# Nanobody binding to the addiction module toxin RelE

The target is RelE from Pseudomonadota: MPEKKPLEWSPRAQRNIESIRDYIAVDNPVAAQSVLGEIRRVAESLRNFPMMGHAGERVGTRELVLSKYPYTLIYRLTPKKIGIVAVTHQSRKYLS

The starting nanobody, numbered sequentially along the chain like the target: EVQLVESGGGLVQAGGSLRLSCVASGIISSDDDMAWYRQPPGNERDWVATIIKYLTFYADSVKGRFTVSRDNAKNTLYLQMNSLEPEDTATYYCWDNARNIWGQGTLVTVSS

All structures and outcomes below are model predictions and have not been measured.

## CDR2 and the target's E38–S45 helix

Trial 1. Model output for I52->L: essentially unaltered binding to the target. In CDR2, I52 rests against the target's R41 and M52. Leucine keeps M52 and exchanges R41 for V42, S45 and F49. The isomers are equally large and similarly hydrophobic, which may explain why the shift makes so little difference. The starting design remains the current lead.

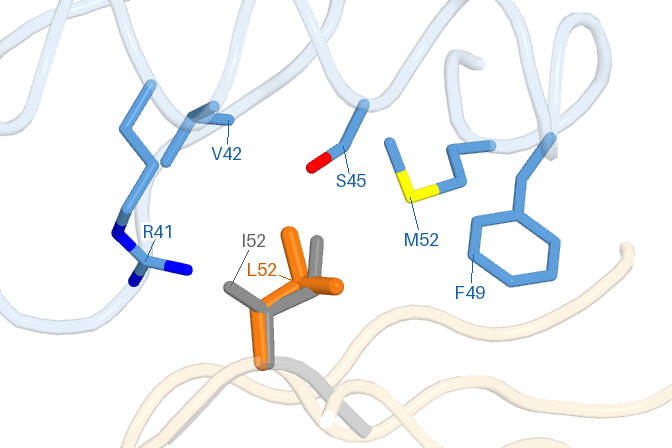
I52->L near target R41, V42, S45, F49 and M52, with the old side chain in gray, the new one in orange and target residues in blue. Throughout, dashed lines are the polar contacts of just the one model drawn; some don't hold up in repeat predictions, and the text doesn't count them.

Trial 2. Of the two, the current lead and the K53->R variant, neither is predicted to be the clearly better binder. K53, in CDR2, lies against the target's E38 and R41. Arginine touches both and forms a salt bridge with E38, but its positive charge also sits close to that of R41. Attraction and repulsion may roughly cancel, and the mutation is not kept.

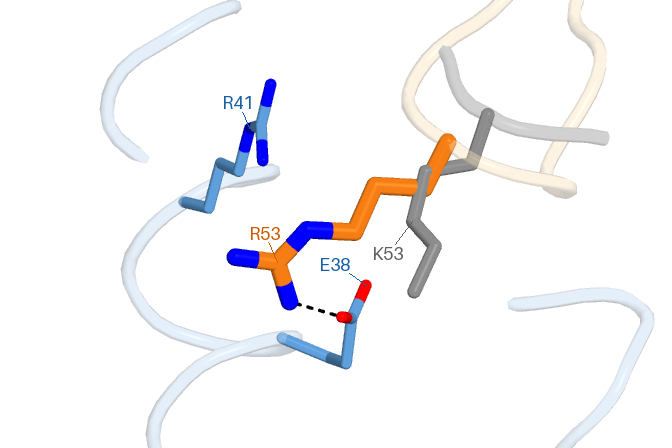
K53->R beside target E38 and R41.

Trial 3. D33->N/F57->Y is predicted to render the binder far less potent at binding the target. In the current lead, D33 of CDR1 forms a salt bridge with the target's R41 and a hydrogen bond with S45, while F57 of CDR2 covers the target's M52 and L64. The model cannot place the variant reliably, so its contacts are unknown. Asparagine removes the charge the salt bridge needs, and tyrosine brings a hydroxyl to a nonpolar patch. Either could be costly, and both are dropped.

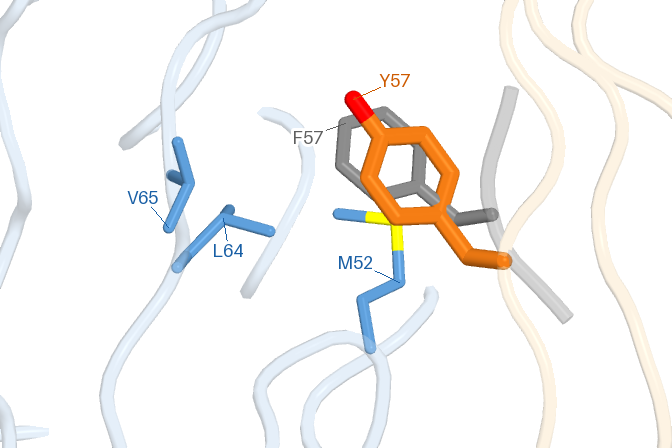
F57->Y near target M52, L64 and V65.

Trial 4. Model output for I52->T/Y54->F: severely impaired binding to the target. Before the change, I52 meets the target's R41 and M52, and Y54, also in CDR2, leans on the target's K68. The variant has no dependable docked structure. Threonine offers less hydrophobic surface than isoleucine and phenylalanine lacks the tyrosine hydroxyl, but their effects cannot be separated. The current lead stands.

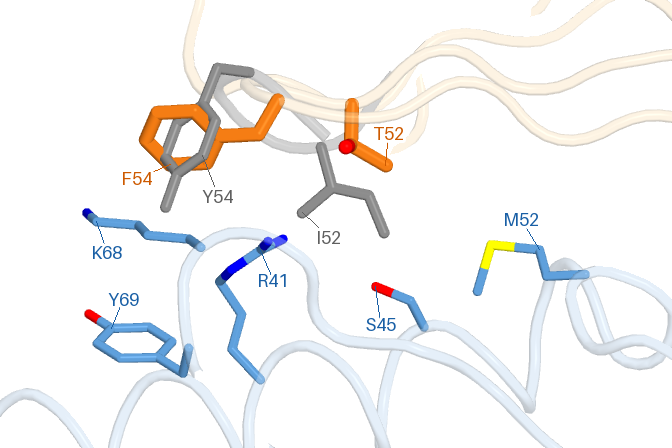
I52->T/Y54->F among target R41, S45, M52, K68 and Y69.

## The F49–M52 patch

Trial 5. Between the current lead and the T50->F variant, the predicted better binder is the lead, by a wide margin. T50, in CDR2, sits against the target's F49 and M52, a loop patch also covered by the binder's framework residue W47. With phenylalanine, the model settles on no convincing complex. The likely reason is that the ring is too bulky for this space, and the mutation is discarded.

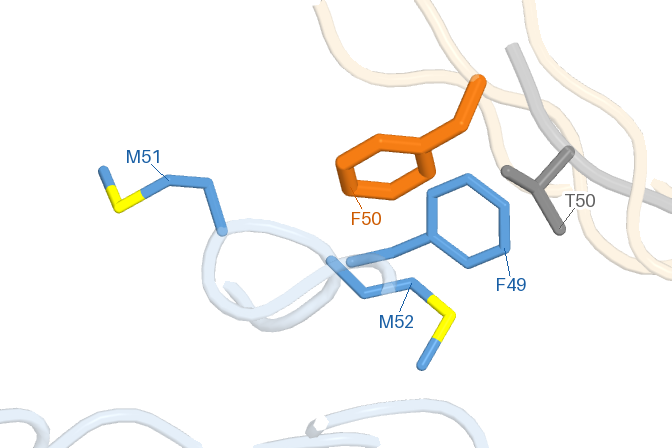
T50->F next to target F49, M51 and M52.

Trial 6. T50->P makes the binder more potent in the prediction. Proline touches the same target residues as threonine, F49 and M52, and elsewhere the binder's D33 loses its hydrogen bond to the target's S45. These contacts do not explain the gain. Proline is compact, has no hydroxyl to bury and restricts the backbone, any of which might suit this hydrophobic spot. The variant becomes the current lead.

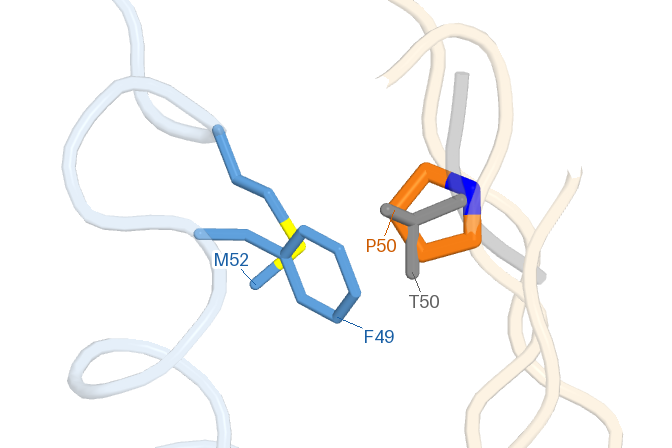
T50->P against target F49 and M52.

Trial 7. Model output for D31->E/P50->L: greatly impaired binding to the target. In CDR1, E31 retains the backbone hydrogen bond that D31 makes to the target's R41 and adds a salt bridge to it. L50 still touches the target's F49 and M52, but the binder's nearby I52 comes away from S45 and M52. The larger leucine may be disturbing the local fit, as suspected for phenylalanine, although D31->E could also contribute. Neither is kept.

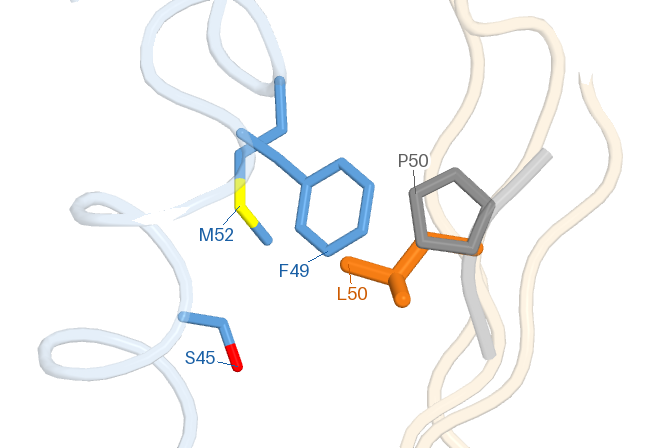
P50->L near target S45, F49 and M52.

## The edges of the interface

Trial 8. Of the current lead and the F57->Y/N97->H variant, the lead is expected to bind better. Y57 stays on the target's M52 and L64 and adds a hydrogen bond to the backbone of V65, while the binder's K53 gains contact with R41. In CDR3, however, the hydrogen bond from N97 to the target's N48 disappears, and histidine only grazes K4 and N48. That lost bond may outweigh the gains, but tyrosine is also present in the setback of trial 3 and cannot be cleared. Both mutations are left behind.

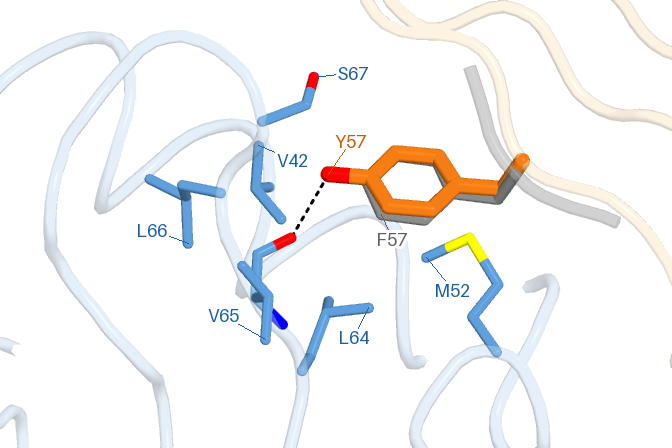
F57->Y beside target M52, L64, V65 and their neighbours.

Trial 9. K53->R/Y54->R is predicted to render the binder more potent. In the current lead, K53 already forms a salt bridge with the target's E38. R53 preserves it and also lies against R41, still with like charges close together. R54 replaces the tyrosine's packing on the target's K68 with a backbone hydrogen bond to that residue, again despite neighbouring positive charges. Since K53->R alone makes little difference in trial 2, position 54 is a plausible source of the gain, but that comparison predates P50 and Y54->R is never tested alone. Both mutations pass into the new lead.

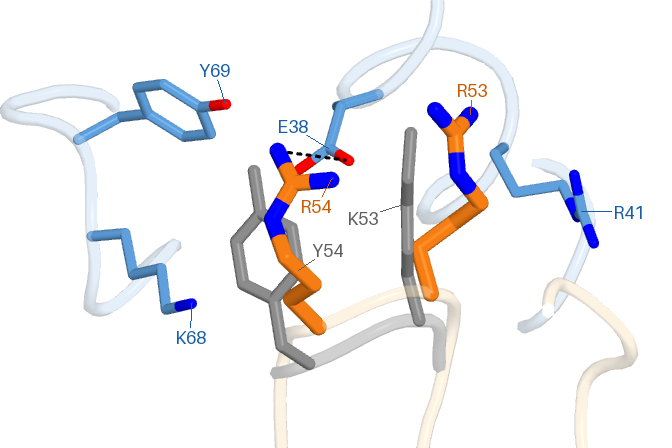
K53->R/Y54->R with target E38, R41, K68 and Y69.

## The hydrophobic centre

Trial 10. Model output for I52->L/F57->P: much weaker binding to the target. Position 52 shifts from the target's V42 and S45 to F49 and M52, and P57 keeps M52 but no longer reaches L64. The disturbance spreads: binder residues D31, P50 and R53 lose, respectively, a backbone hydrogen bond to R41, contact with M52 and packing against E38, although D33 regains its bond to S45. Leucine is tolerated in trial 1, so suspicion falls mainly on proline, which removes the aromatic ring and constrains the backbone. The current lead is unchanged.

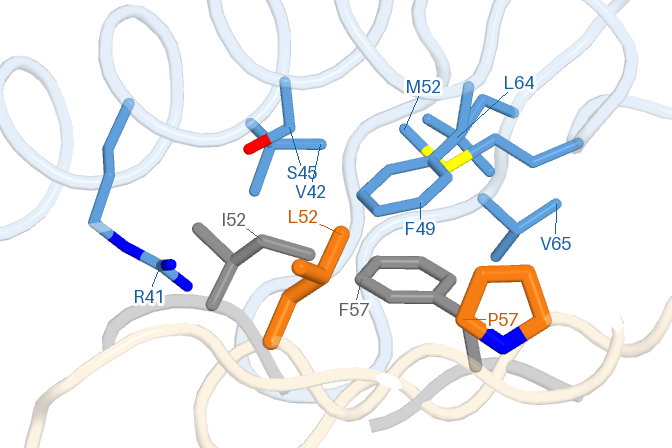
I52->L/F57->P near target V42, S45, F49, M52 and L64.

Trial 11. Set against the P50->A variant, the current lead is by far the better predicted binder. Alanine touches the target's F49 but falls short of M52, and the return of the hydrogen bond between the binder's D33 and the target's S45 does not compensate. Together with the threonine, phenylalanine and leucine results, this suggests that position 50 has a narrow preference for proline's size or rigidity. P50 stays.

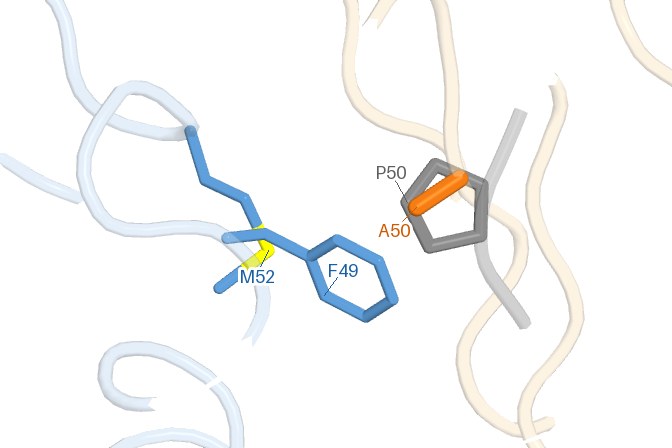
P50->A beside target F49 and M52.

## Around R41

Trial 12. D33->K/R54->H is expected to leave the binder far less potent. In the current lead, D33 forms a salt bridge with the target's R41, and R54 has a backbone hydrogen bond to K68. No trustworthy binding mode emerges for the variant. Lysine would put a positive charge where an acid pairs with R41, a likely source of repulsion, though the histidine's share is unknown. Both are rejected.

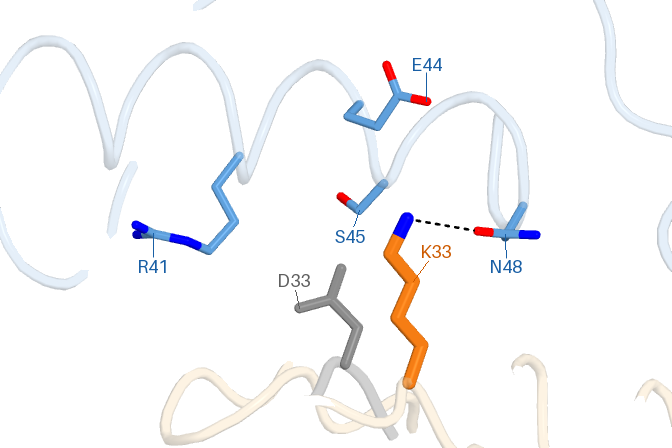
D33->K near target R41, E44, S45 and N48.

Trial 13. Model output for S29->D/D33->E: improved binding to the target. Position 29, in CDR1, makes no lasting contact as either serine or aspartate. E33 gives up the salt bridge to the target's R41 in this model, but hydrogen-bonds to S45 and N48 and packs against S45 and F49. Elsewhere, the binder's R54 gains a hydrogen bond to the target's Y69, and F57 reaches V42. Glutamate's extra methylene plausibly extends its reach along the helix, though an indirect effect of D29 cannot be excluded. The pair is carried forward.

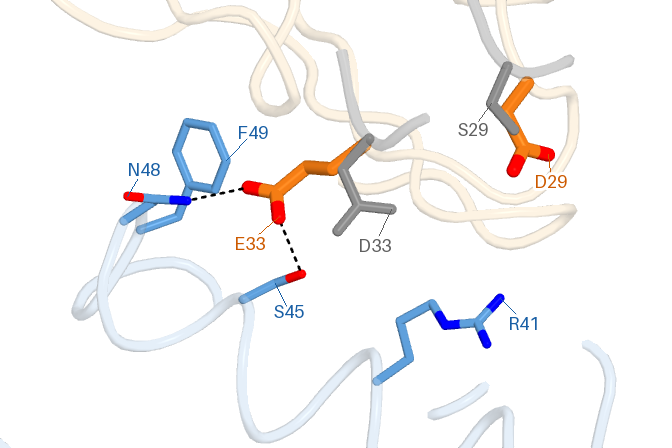
S29->D/D33->E, shown with target R41, S45, N48 and F49.

Trial 14. Of the two, the current lead and the I52->N/R53->K variant, the lead is predicted to bind far better. Its I52 nestles among the target's R41, V42, S45 and M52, and its R53 lies against E38 and R41, with a salt bridge to E38. The variant cannot be positioned with confidence. Lysine performs much like arginine in trial 2, so the polar asparagine is the likelier problem. That would agree with the threonine result in trial 4, although neither polar residue is tested alone. Nothing is retained.

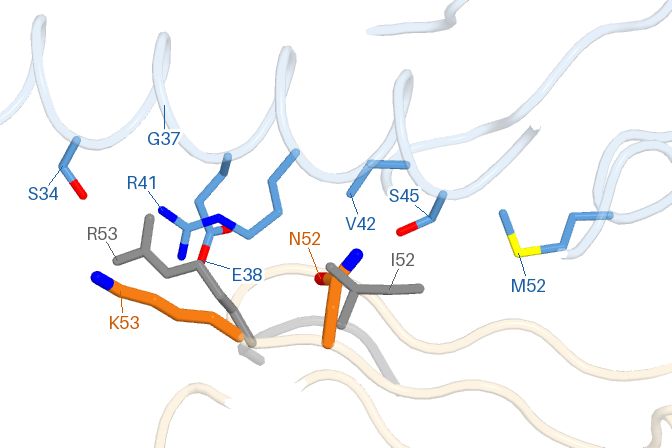
I52->N/R53->K laid onto the earlier design's pose, near target E38, R41, V42, S45 and M52.

## The L64–Y69 strand and loop

Trial 15. F57->M renders the binder far less potent, according to the model. F57 now spans the target's V42, M52, L64 and L66, whereas the methionine variant yields no credible complex. Methionine is also hydrophobic, so the site appears to need the broad, rigid face of a ring, which a flexible chain cannot supply. F57 is retained.

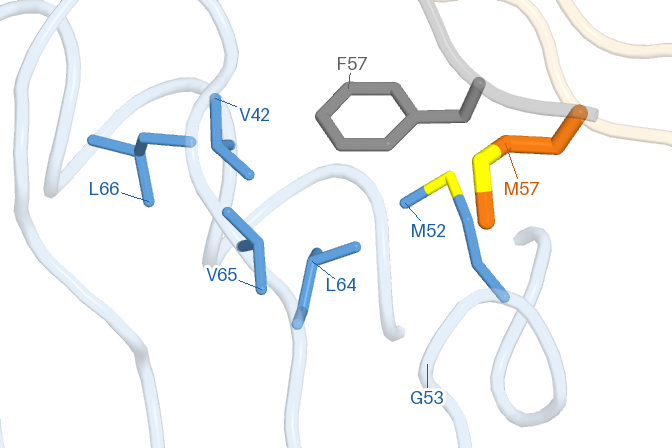
F57->M among target V42, M52, L64 and L66.

Trial 16. Model output for D31->Q/L55->E: stronger binding to the target. In CDR2, L55 rests on the target's L66, K68 and Y69. E55 packs against V42, L66, S67 and K68, and hydrogen-bonds to S67 and to the backbone of both S67 and K68. A carboxylate is well suited to accepting such bonds from a loop's exposed amide and hydroxyl groups. Q31 loses the backbone hydrogen bond to the target's R41 and has no persistent contact, but the binder's adjacent D32 forms a salt bridge with R41. P50 also loses touch with the target's M52, so that contact appears dispensable here. Either mutation may contribute, and both enter the current lead.

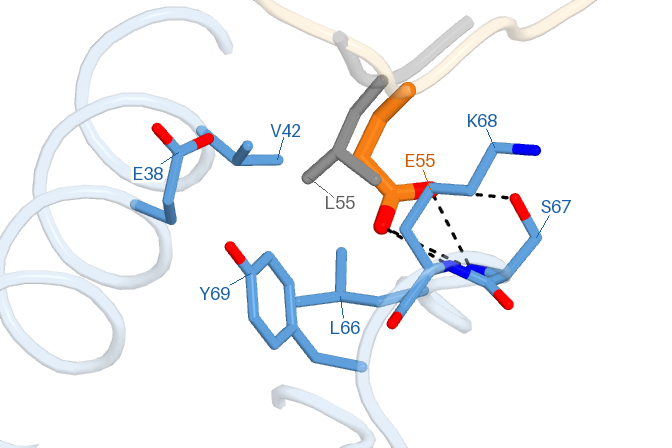
L55->E beside target V42, L66, S67, K68 and Y69.

Trial 17. Comparing the current lead with the P50->T/E55->L variant, the model strongly favors the lead. Both mutations restore starting residues. T50 touches the target's F49 just as proline does, but L55 cannot make glutamate's side-chain hydrogen bonds and keeps only a contact with K68. The binder's E33, which in the current lead packs against the target's R41 and forms a salt bridge with it, loses both interactions, and I52 leaves V42. The result fits a role for the loop hydrogen bonds, but trial 6 also favors proline over threonine, so the loss cannot be assigned to position 55 alone. Neither reversion is kept.

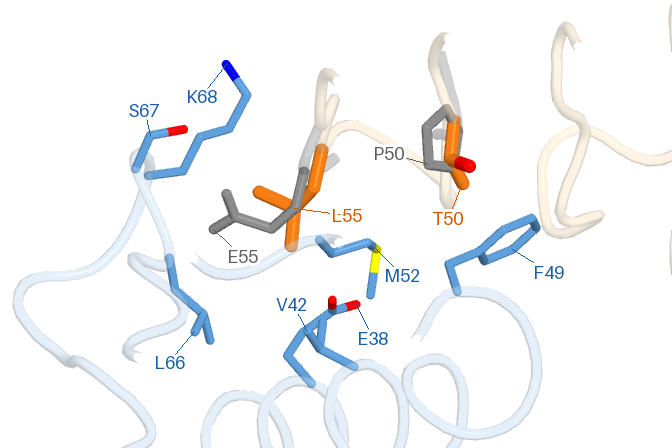
P50->T/E55->L near target V42, F49, M52, L66, S67 and K68.

## The interface as a whole

The best design overall comes from trial 16: EVQLVESGGGLVQAGGSLRLSCVASGIIDSQDEMAWYRQPPGNERDWVAPIIRRETFYADSVKGRFTVSRDNAKNTLYLQMNSLEPEDTATYYCWDNARNIWGQGTLVTVSS

It carries S29->D/D31->Q/D33->E/T50->P/K53->R/Y54->R/L55->E. Its interface is modelled with confidence, and it is predicted to bind far better than the starting design.

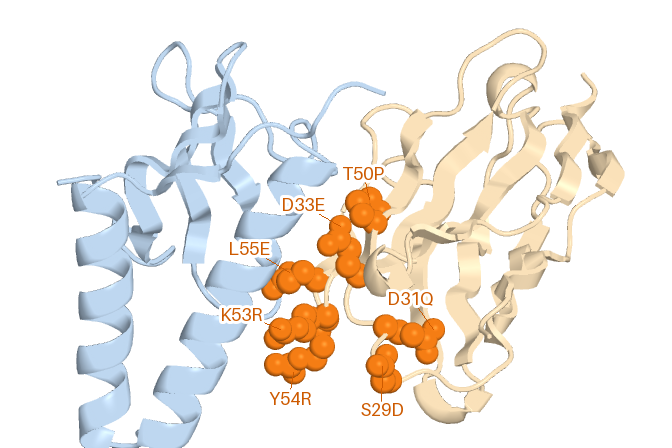
The whole final complex, with the target in pale blue, the binder in pale orange and side chains that differ from the start as orange spheres.

The predictions favor a closely fitted hydrophobic centre. The target's F49 is covered by the binder's A35, Y37, W47, P50 and W95, of which only position 50 is varied, with proline preferred. The binder's I52 and F57 share the target's V42 and M52. Position 52 appears to need a branched aliphatic side chain, and position 57, which also reaches L64, does best with phenylalanine.

Around that centre, the model favors matched polar partners. The binder's acidic D32 and E33 pair with the target's R41, and E33 also hydrogen-bonds to S45 and N48. A basic residue at binder position 53 meets E38, R54 lies against K68, E55 hydrogen-bonds to the S67–K68 loop, and N97 to N48.

The clearest changes to avoid, on these predictions, are phenylalanine or alanine at binder position 50 and methionine at 57. Evidence from paired mutations also argues, less firmly, against leucine at 50, polar residues at 52, proline at 57, a neutral or positive residue at 33, histidine at 97 and a return to leucine at 55.